User: The target is the toxin RelG, or possibly one domain of it, and the binder is a 121-residue nanobody.

Target sequence: MKVYQVALERNAQKTLKKMDPQQARIIMAWIKKNLVGTDDPRRHGKGLVANHSGEWRYRIGDYRLIADIQDETITILILEIGHRRDIYK

Starting nanobody: EVQLVESGGGVVQPGGSLRLSCAASGFSSPILISYWYRQAAGIERELIASISSSGSTFYVDSVKGRFTISRDNSENTMYLQMNSLRAEDTGLYYCAANEYSPSYAINAMYWGQGTLVTVSS

Predicted structure:
Amino acid sequence: MKVYQVALERNAQKTLKKMDPQQARIIMAWIKKNLVGTDDPRRHGKGLVANHSGEWRYRIGDYRLIADIQDETITILILEIGHRRDIYK
Amino acid sequence: EVQLVESGGGVVQPGGSLRLSCAASGFSSPILISYWYRQAAGIERELIASISSSGSTFYVDSVKGRFTISRDNSENTMYLQMNSLRAEDTGLYYCAANEYSPSYAINAMYWGQGTLVTVSS
């Protein structure tokens, strides 16, 4: 059984540090509950069709996570975290 | 501050060899997994090799048997030995690594700036 790990890229880390601490805790709790150790990284969220293949988007309230799901290394790499207003792609 | 610095890139003829190095500094925890990626013109960055702290390795089919990833835990350095180089191996080579971040109790991943490898006659 494949068990995915999660890693934060530098930009995602910077965003968490700058945001409201209560919101950061909510986002991290969601990641740990739903992504860390999952055998199905695509159970939540939605893929981007026909571009930058492999990019995945998760929704946590008004925030979005942009992720690269790397099946070869069994890793969900969180590239960006932002408010829905700040992430328009 | 975490830094990864690649070196060893250059120009080489087909069939030649290069050894890339990646020096890691600023990590507060042991590096869990180290990676080499490459990016050719017009193509998204692709994973080509990885090595875990236990020494388990992964290679994509296009480099198996020609490239060898290794790590030196005592010097916090990772290497990619590239043999039998081909024109299609031309590209910008990035090292990457992850560590456990106690700040958020989750892994953090970091990238180097890249070193250019050109294989041309």

What is the site like?

Advisor: It spans strand residues of RelG, including Q5 to L8, Q70 and L77, and helical residues R10, Q13, L16, K17, M28 and K32, along with loop residues such as E9 and V36. Numbering is sequential along each chain and follows no antibody scheme. Every structure and outcome here is a computed prediction, not a measurement.

User: What does Y104F do, in the nanobody's CDR3 loop?

Advisor: It scores above the start and becomes the incumbent, the design on which further changes are built. The start has no reliably placed complex, so the tyrosine's contacts are unknown. F104 lies against target L8, Q13, L16 and K17, and makes a backbone hydrogen bond to target K32. The change removes only a hydroxyl, which suggests that this leucine-lined patch prefers a nonpolar ring.

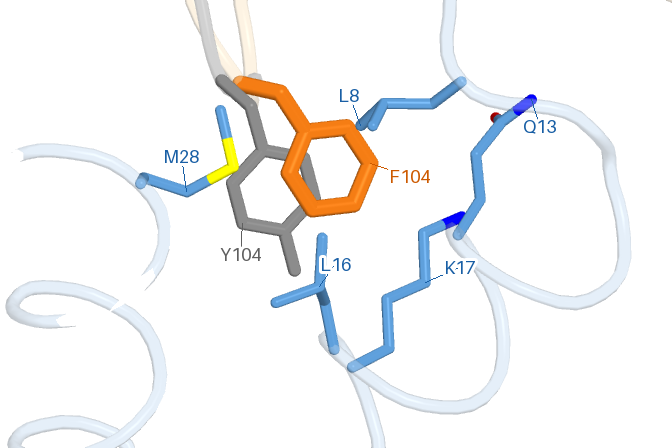
Y104F beside target L8, Q13, L16, K17 and M28, with the old side chain gray, the new one orange and target residues blue. The close-ups each come from a single predicted structure, whose polar contacts are dashed; only those that persist from model to model count as bonds in the text.

User: And M109F, further along CDR3?

Advisor: This variant scores far above the incumbent and replaces it. M109 touches target L77 and forms a backbone-to-backbone hydrogen bond with target L8. F109 keeps both, adding contact with target E9 and a backbone bond with target R10. The rigid ring may hold this stretch of CDR3 against the target strand better than flexible methionine does.

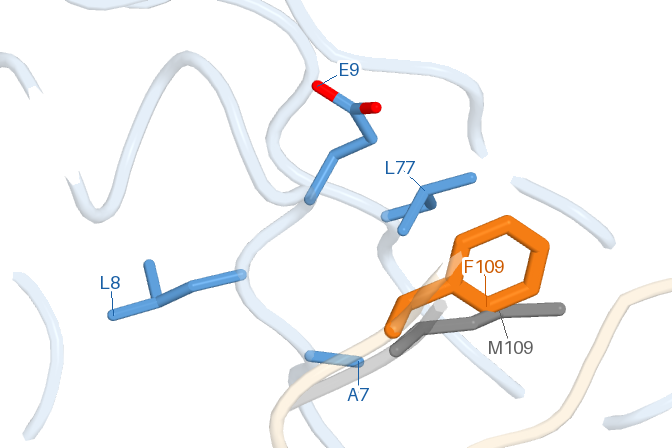
M109F with target A7, L8, E9 and L77.

User: How does I106W fare, also in CDR3?

Advisor: It scores far below the incumbent, so I106 stays. Isoleucine sits among target V6, L8, M28 and V36, a hydrophobic cluster. With tryptophan, the prediction settles on no dependable arrangement. The large indole probably exceeds the room available.

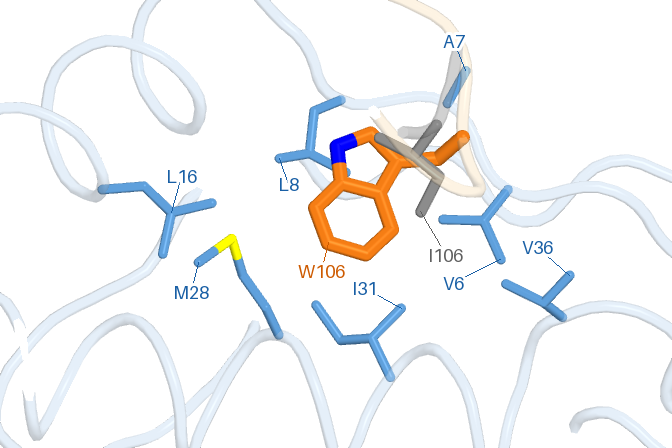
I106W with target residues including V6, L8, M28 and V36.

User: What about F58K+A105Y+F109Y, spanning CDR2 and CDR3?

Advisor: Together they score far below the incumbent, and none is kept. Beforehand, F58 rests on target E72, A105 grazes target K32, and F109 lies against target E9 and L77. Afterwards, the nanobody's placement is uncertain. New charge at 58, bulk at 105 or a hydroxyl at 109 could each be responsible, and this variant cannot separate them.

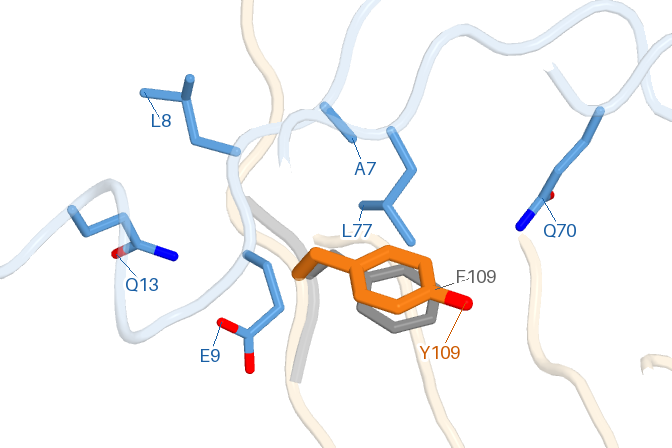
F109Y, with the variant laid onto the earlier design's pose, near target residues including L8, E9 and L77.

User: What happens with F104T?

Advisor: It scores far below the incumbent. Threonine touches target M28 in place of the ring's partners L8, Q13, L16 and K17. Binder I106 gains target I31, but binder F109 loses its contact with target E9 and its bond to R10. A small polar side chain seems unable to fill the ring's place, with effects further along the loop.

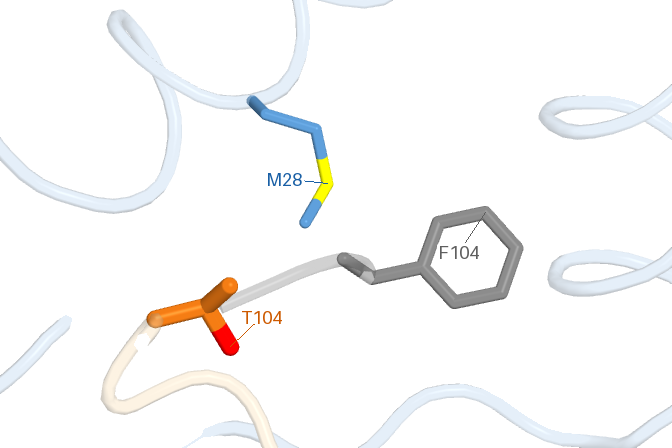
F104T near target M28, with the old binder laid onto the new pose.

User: And I106D?

Advisor: That scores far below the incumbent. Isoleucine's fit among target V6, L8, M28 and V36 gives way to a complex that cannot be modelled with confidence. Burying a carboxylate among nonpolar side chains strips away its water without compensation, which is the likely problem.

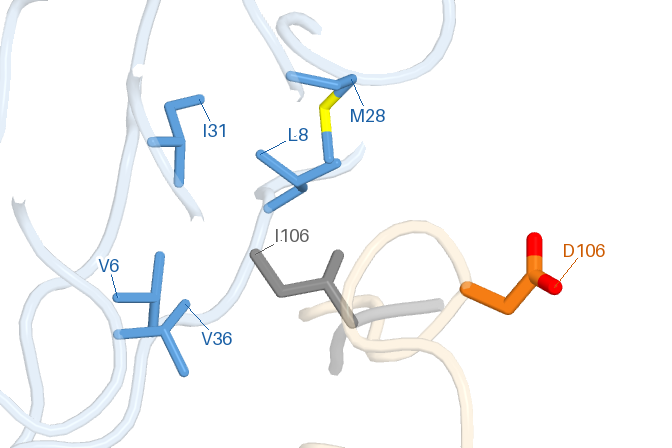
I106D, with the variant laid onto the earlier design's pose, among target V6, L8, M28, I31 and V36.

User: How about I106V?

Advisor: Valine scores above the incumbent and is carried forward with F104 and F109. One carbon smaller than isoleucine, it keeps target V6, L8 and M28 and gives up V36, while binder F104 now reaches M28 too. A compact hydrophobic residue may let the neighboring ring settle more closely.

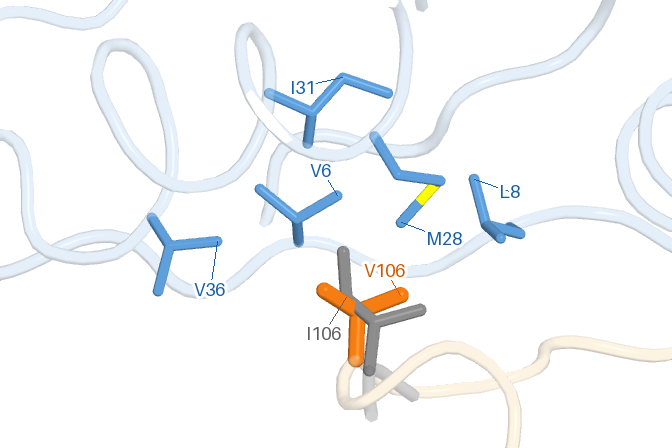
I106V with target V6, L8, M28, I31 and V36.

User: What does F109V do?

Advisor: It scores far below the new incumbent. Valine still touches target E9 and L77, adds A7 and keeps the backbone bond with L8, but the bond with R10 disappears. A short, beta-branched side chain may support the backbone differently from a broad ring, even while touching the same neighbors.

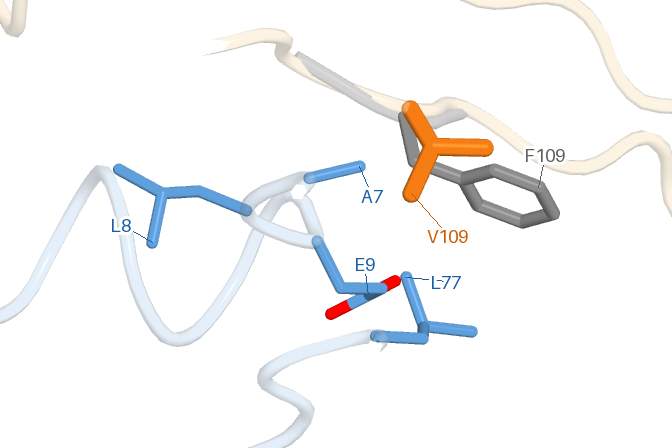
F109V with target A7, L8, E9 and L77.

User: And F109I?

Advisor: Isoleucine also scores far below the incumbent, so F109 remains. Like valine, it contacts target A7, E9 and L77 and bonds with L8 but not R10. Binder V106 gains contact with target K32, without rescuing the result. Taken with methionine and valine, this suggests that position 109 needs the ring's shape as well as hydrophobicity.

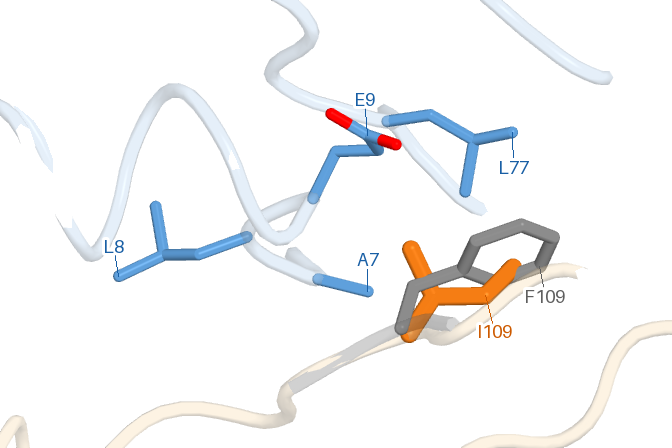
F109I with target A7, L8, E9 and L77.

User: What about Y110L, next door in CDR3?

Advisor: The variant scores far below the incumbent. Y110 lies against target R10 and Q13 and hydrogen-bonds to Q13, whereas leucine only brushes R10. Binder V106 picks up target K32, but framework residue V2 loses its backbone bond to target R10. Leucine has neither a flat face nor a hydroxyl, and both plausibly suit these long polar side chains.

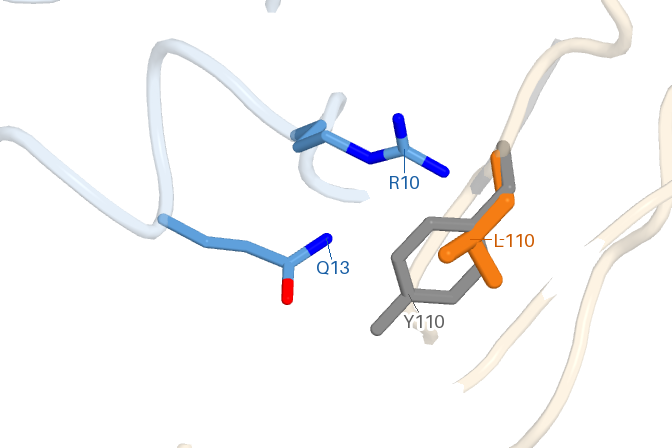
Y110L with target R10 and Q13.

User: How does Y110E compare?

Advisor: It too scores far below the incumbent. Glutamate forms a salt bridge with target R10, and binder W111 gains a hydrogen bond to target E9. However, the tyrosine's contacts with target Q13 go, as do the backbone bonds from binder V2 and F109 to R10. Pairing charges apparently does not repay what is lost around them.

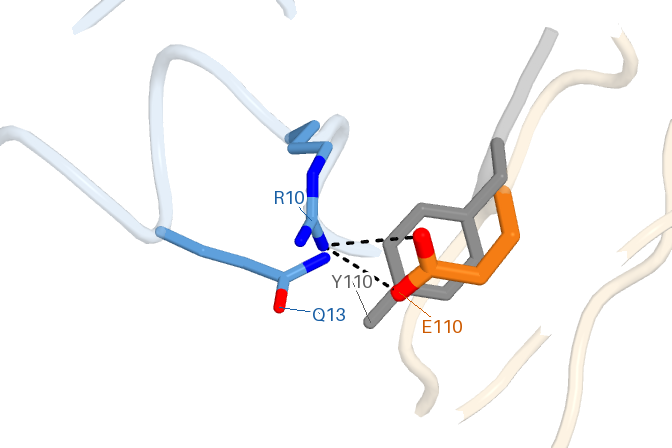
Y110E with target R10 and Q13.

User: What does N107Q do, in the same loop?

Advisor: It scores about level with the incumbent, which keeps N107. Both residues touch target A7 and pair their backbone with target V6 and L8, but glutamine lacks asparagine's hydrogen bond to target Q5. The backbone pairing therefore seems to matter more here than that bond.

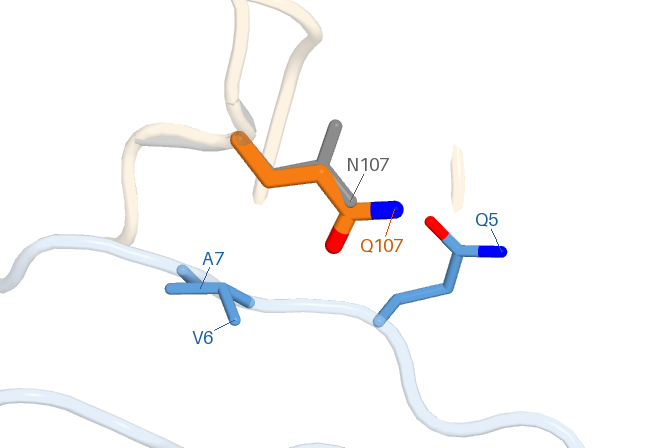
N107Q with target Q5, V6 and A7.

User: And F104R?

Advisor: Arginine scores far below the incumbent. The ring's contacts with target L8, Q13, L16, K17 and M28 vanish, leaving a glancing touch on K32, and binder Y110 no longer rests on target Q13. A positive charge is probably unwelcome in a hydrophobic patch bordered by lysines.

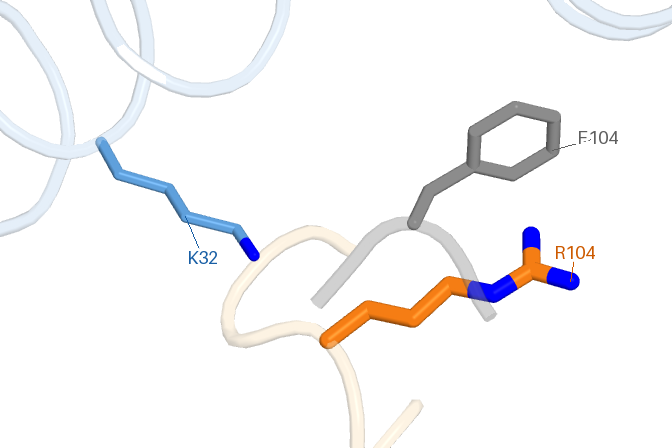
F104R near target K32, with the old binder laid onto the new pose.

User: What happens with F104Y, which restores the starting residue?

Advisor: It scores below the incumbent, though by less than arginine does. Tyrosine retains target L8, L16 and M28 and the backbone bond to K32, but loses Q13 and K17. The ring appears to preserve much of the fit, while the hydroxyl may shift it or be costly to bury.

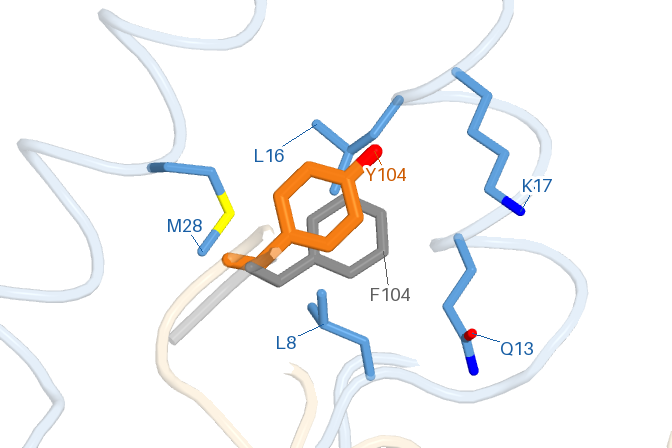
F104Y with target L8, Q13, L16, K17 and M28.

User: How about F104S?

Advisor: This scores far below the incumbent, and F104 stays. Where phenylalanine reaches from target L8 across to the helical residues, serine makes no lasting contact. As with threonine, a small polar group likely leaves the patch unfilled.

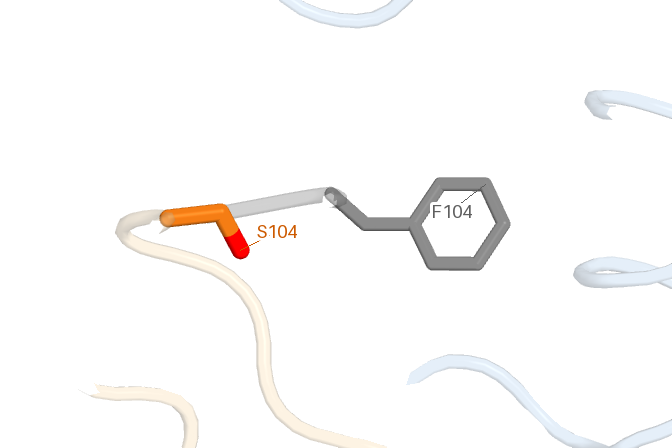
F104S, with the old binder laid onto the new pose and no target residue close enough to draw.

User: What about F58N+N98M+S103E, with the first in CDR2 and the others in CDR3?

Advisor: The combination scores above the incumbent, and all three changes are kept. Neither N98 nor S103 has a steady partner, but M98 lies on target Q5 and A7, and E103 forms a salt bridge with target K17. N58 gives up the contact F58 makes with target E72. The new packing and charge pair may outweigh that loss, though no single change can be credited. Binder F109 also loses target E9 and its bond with R10, so that bond alone is unlikely to explain the ring's advantage.

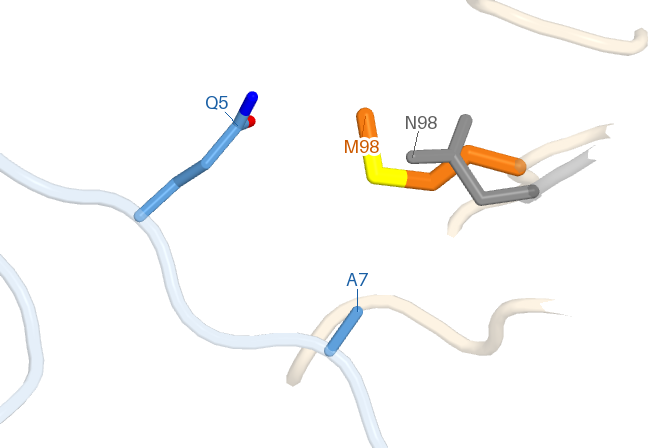
N98M with target Q5 and A7.

User: What does Y110Q do on this background?

Advisor: It scores far below the incumbent. Glutamine only skims target R10 and loses the tyrosine's packing and hydrogen bond with target Q13, although binder F109 regains target E9. Nonpolar, charged and neutral polar replacements all fall short, which points to the aromatic ring, its hydroxyl or both.

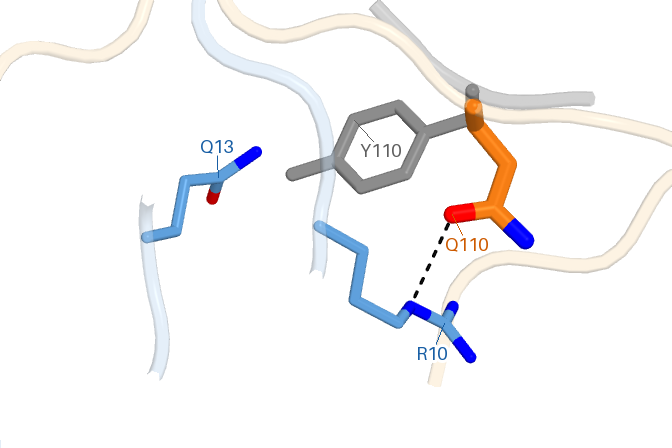
Y110Q with target R10 and Q13.

User: And A105G, in CDR3?

Advisor: It scores about the same as the incumbent, so A105 is retained. Alanine and glycine each make only marginal contact with target K32, suggesting that the methyl group contributes little.

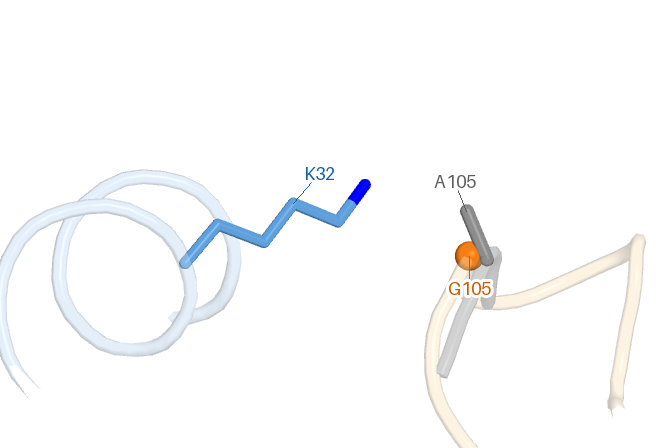
A105G with target K32.

User: Which design comes out best overall?

Advisor: The one carrying F58N+N98M+S103E+Y104F+I106V+M109F. It scores far above the start, and its interface is predicted with confidence.

Final nanobody: EVQLVESGGGVVQPGGSLRLSCAASGFSSPILISYWYRQAAGIERELIASISSSGSTNYVDSVKGRFTISRDNSENTMYLQMNSLRAEDTGLYYCAAMEYSPEFAVNAFYWGQGTLVTVSS

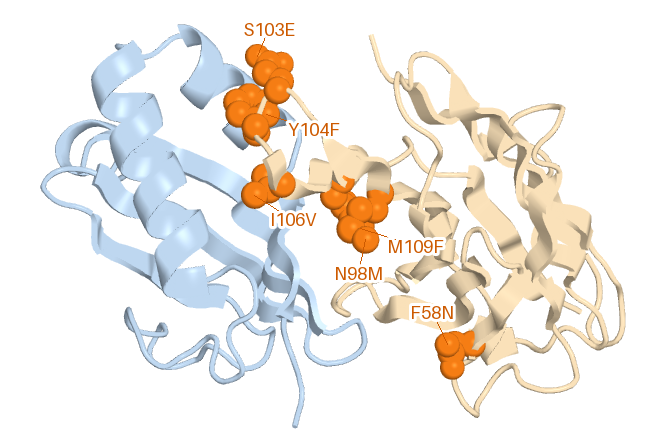
The whole final complex, with the target pale blue, the binder pale orange and side chains that differ from the start as orange spheres.

User: What does this target want from a binder?

Advisor: The predictions favor a CDR3 that pairs its backbone with target V6 and L8, through binder positions 107 and 109, and surrounds that pairing with closely fitting side chains. They favor phenylalanine at 104 against target L8, Q13, L16 and K17, and a compact hydrophobic valine at 106 beside target L8 and M28. Phenylalanine is preferred at 109 over target L77, and tyrosine at 110 against target R10 and Q13.

Binder M98 and E103 extend the modelled interface, but are supported only as a set with N58. Outside CDR3, binder Y35 and L47 touch target T73, W111 touches target E9, and V2, Y37 and E44 hydrogen-bond to target R10, Q70 and S53 respectively, though no variant changes those positions. Glycine at 105 and glutamine at 107 are tolerated without benefit.

The predictions argue against small polar residues, arginine or even an added hydroxyl at 104, and against great bulk or negative charge at 106. They also disfavor aliphatic substitutes at 109 and trading away the tyrosine at 110, even for a salt bridge.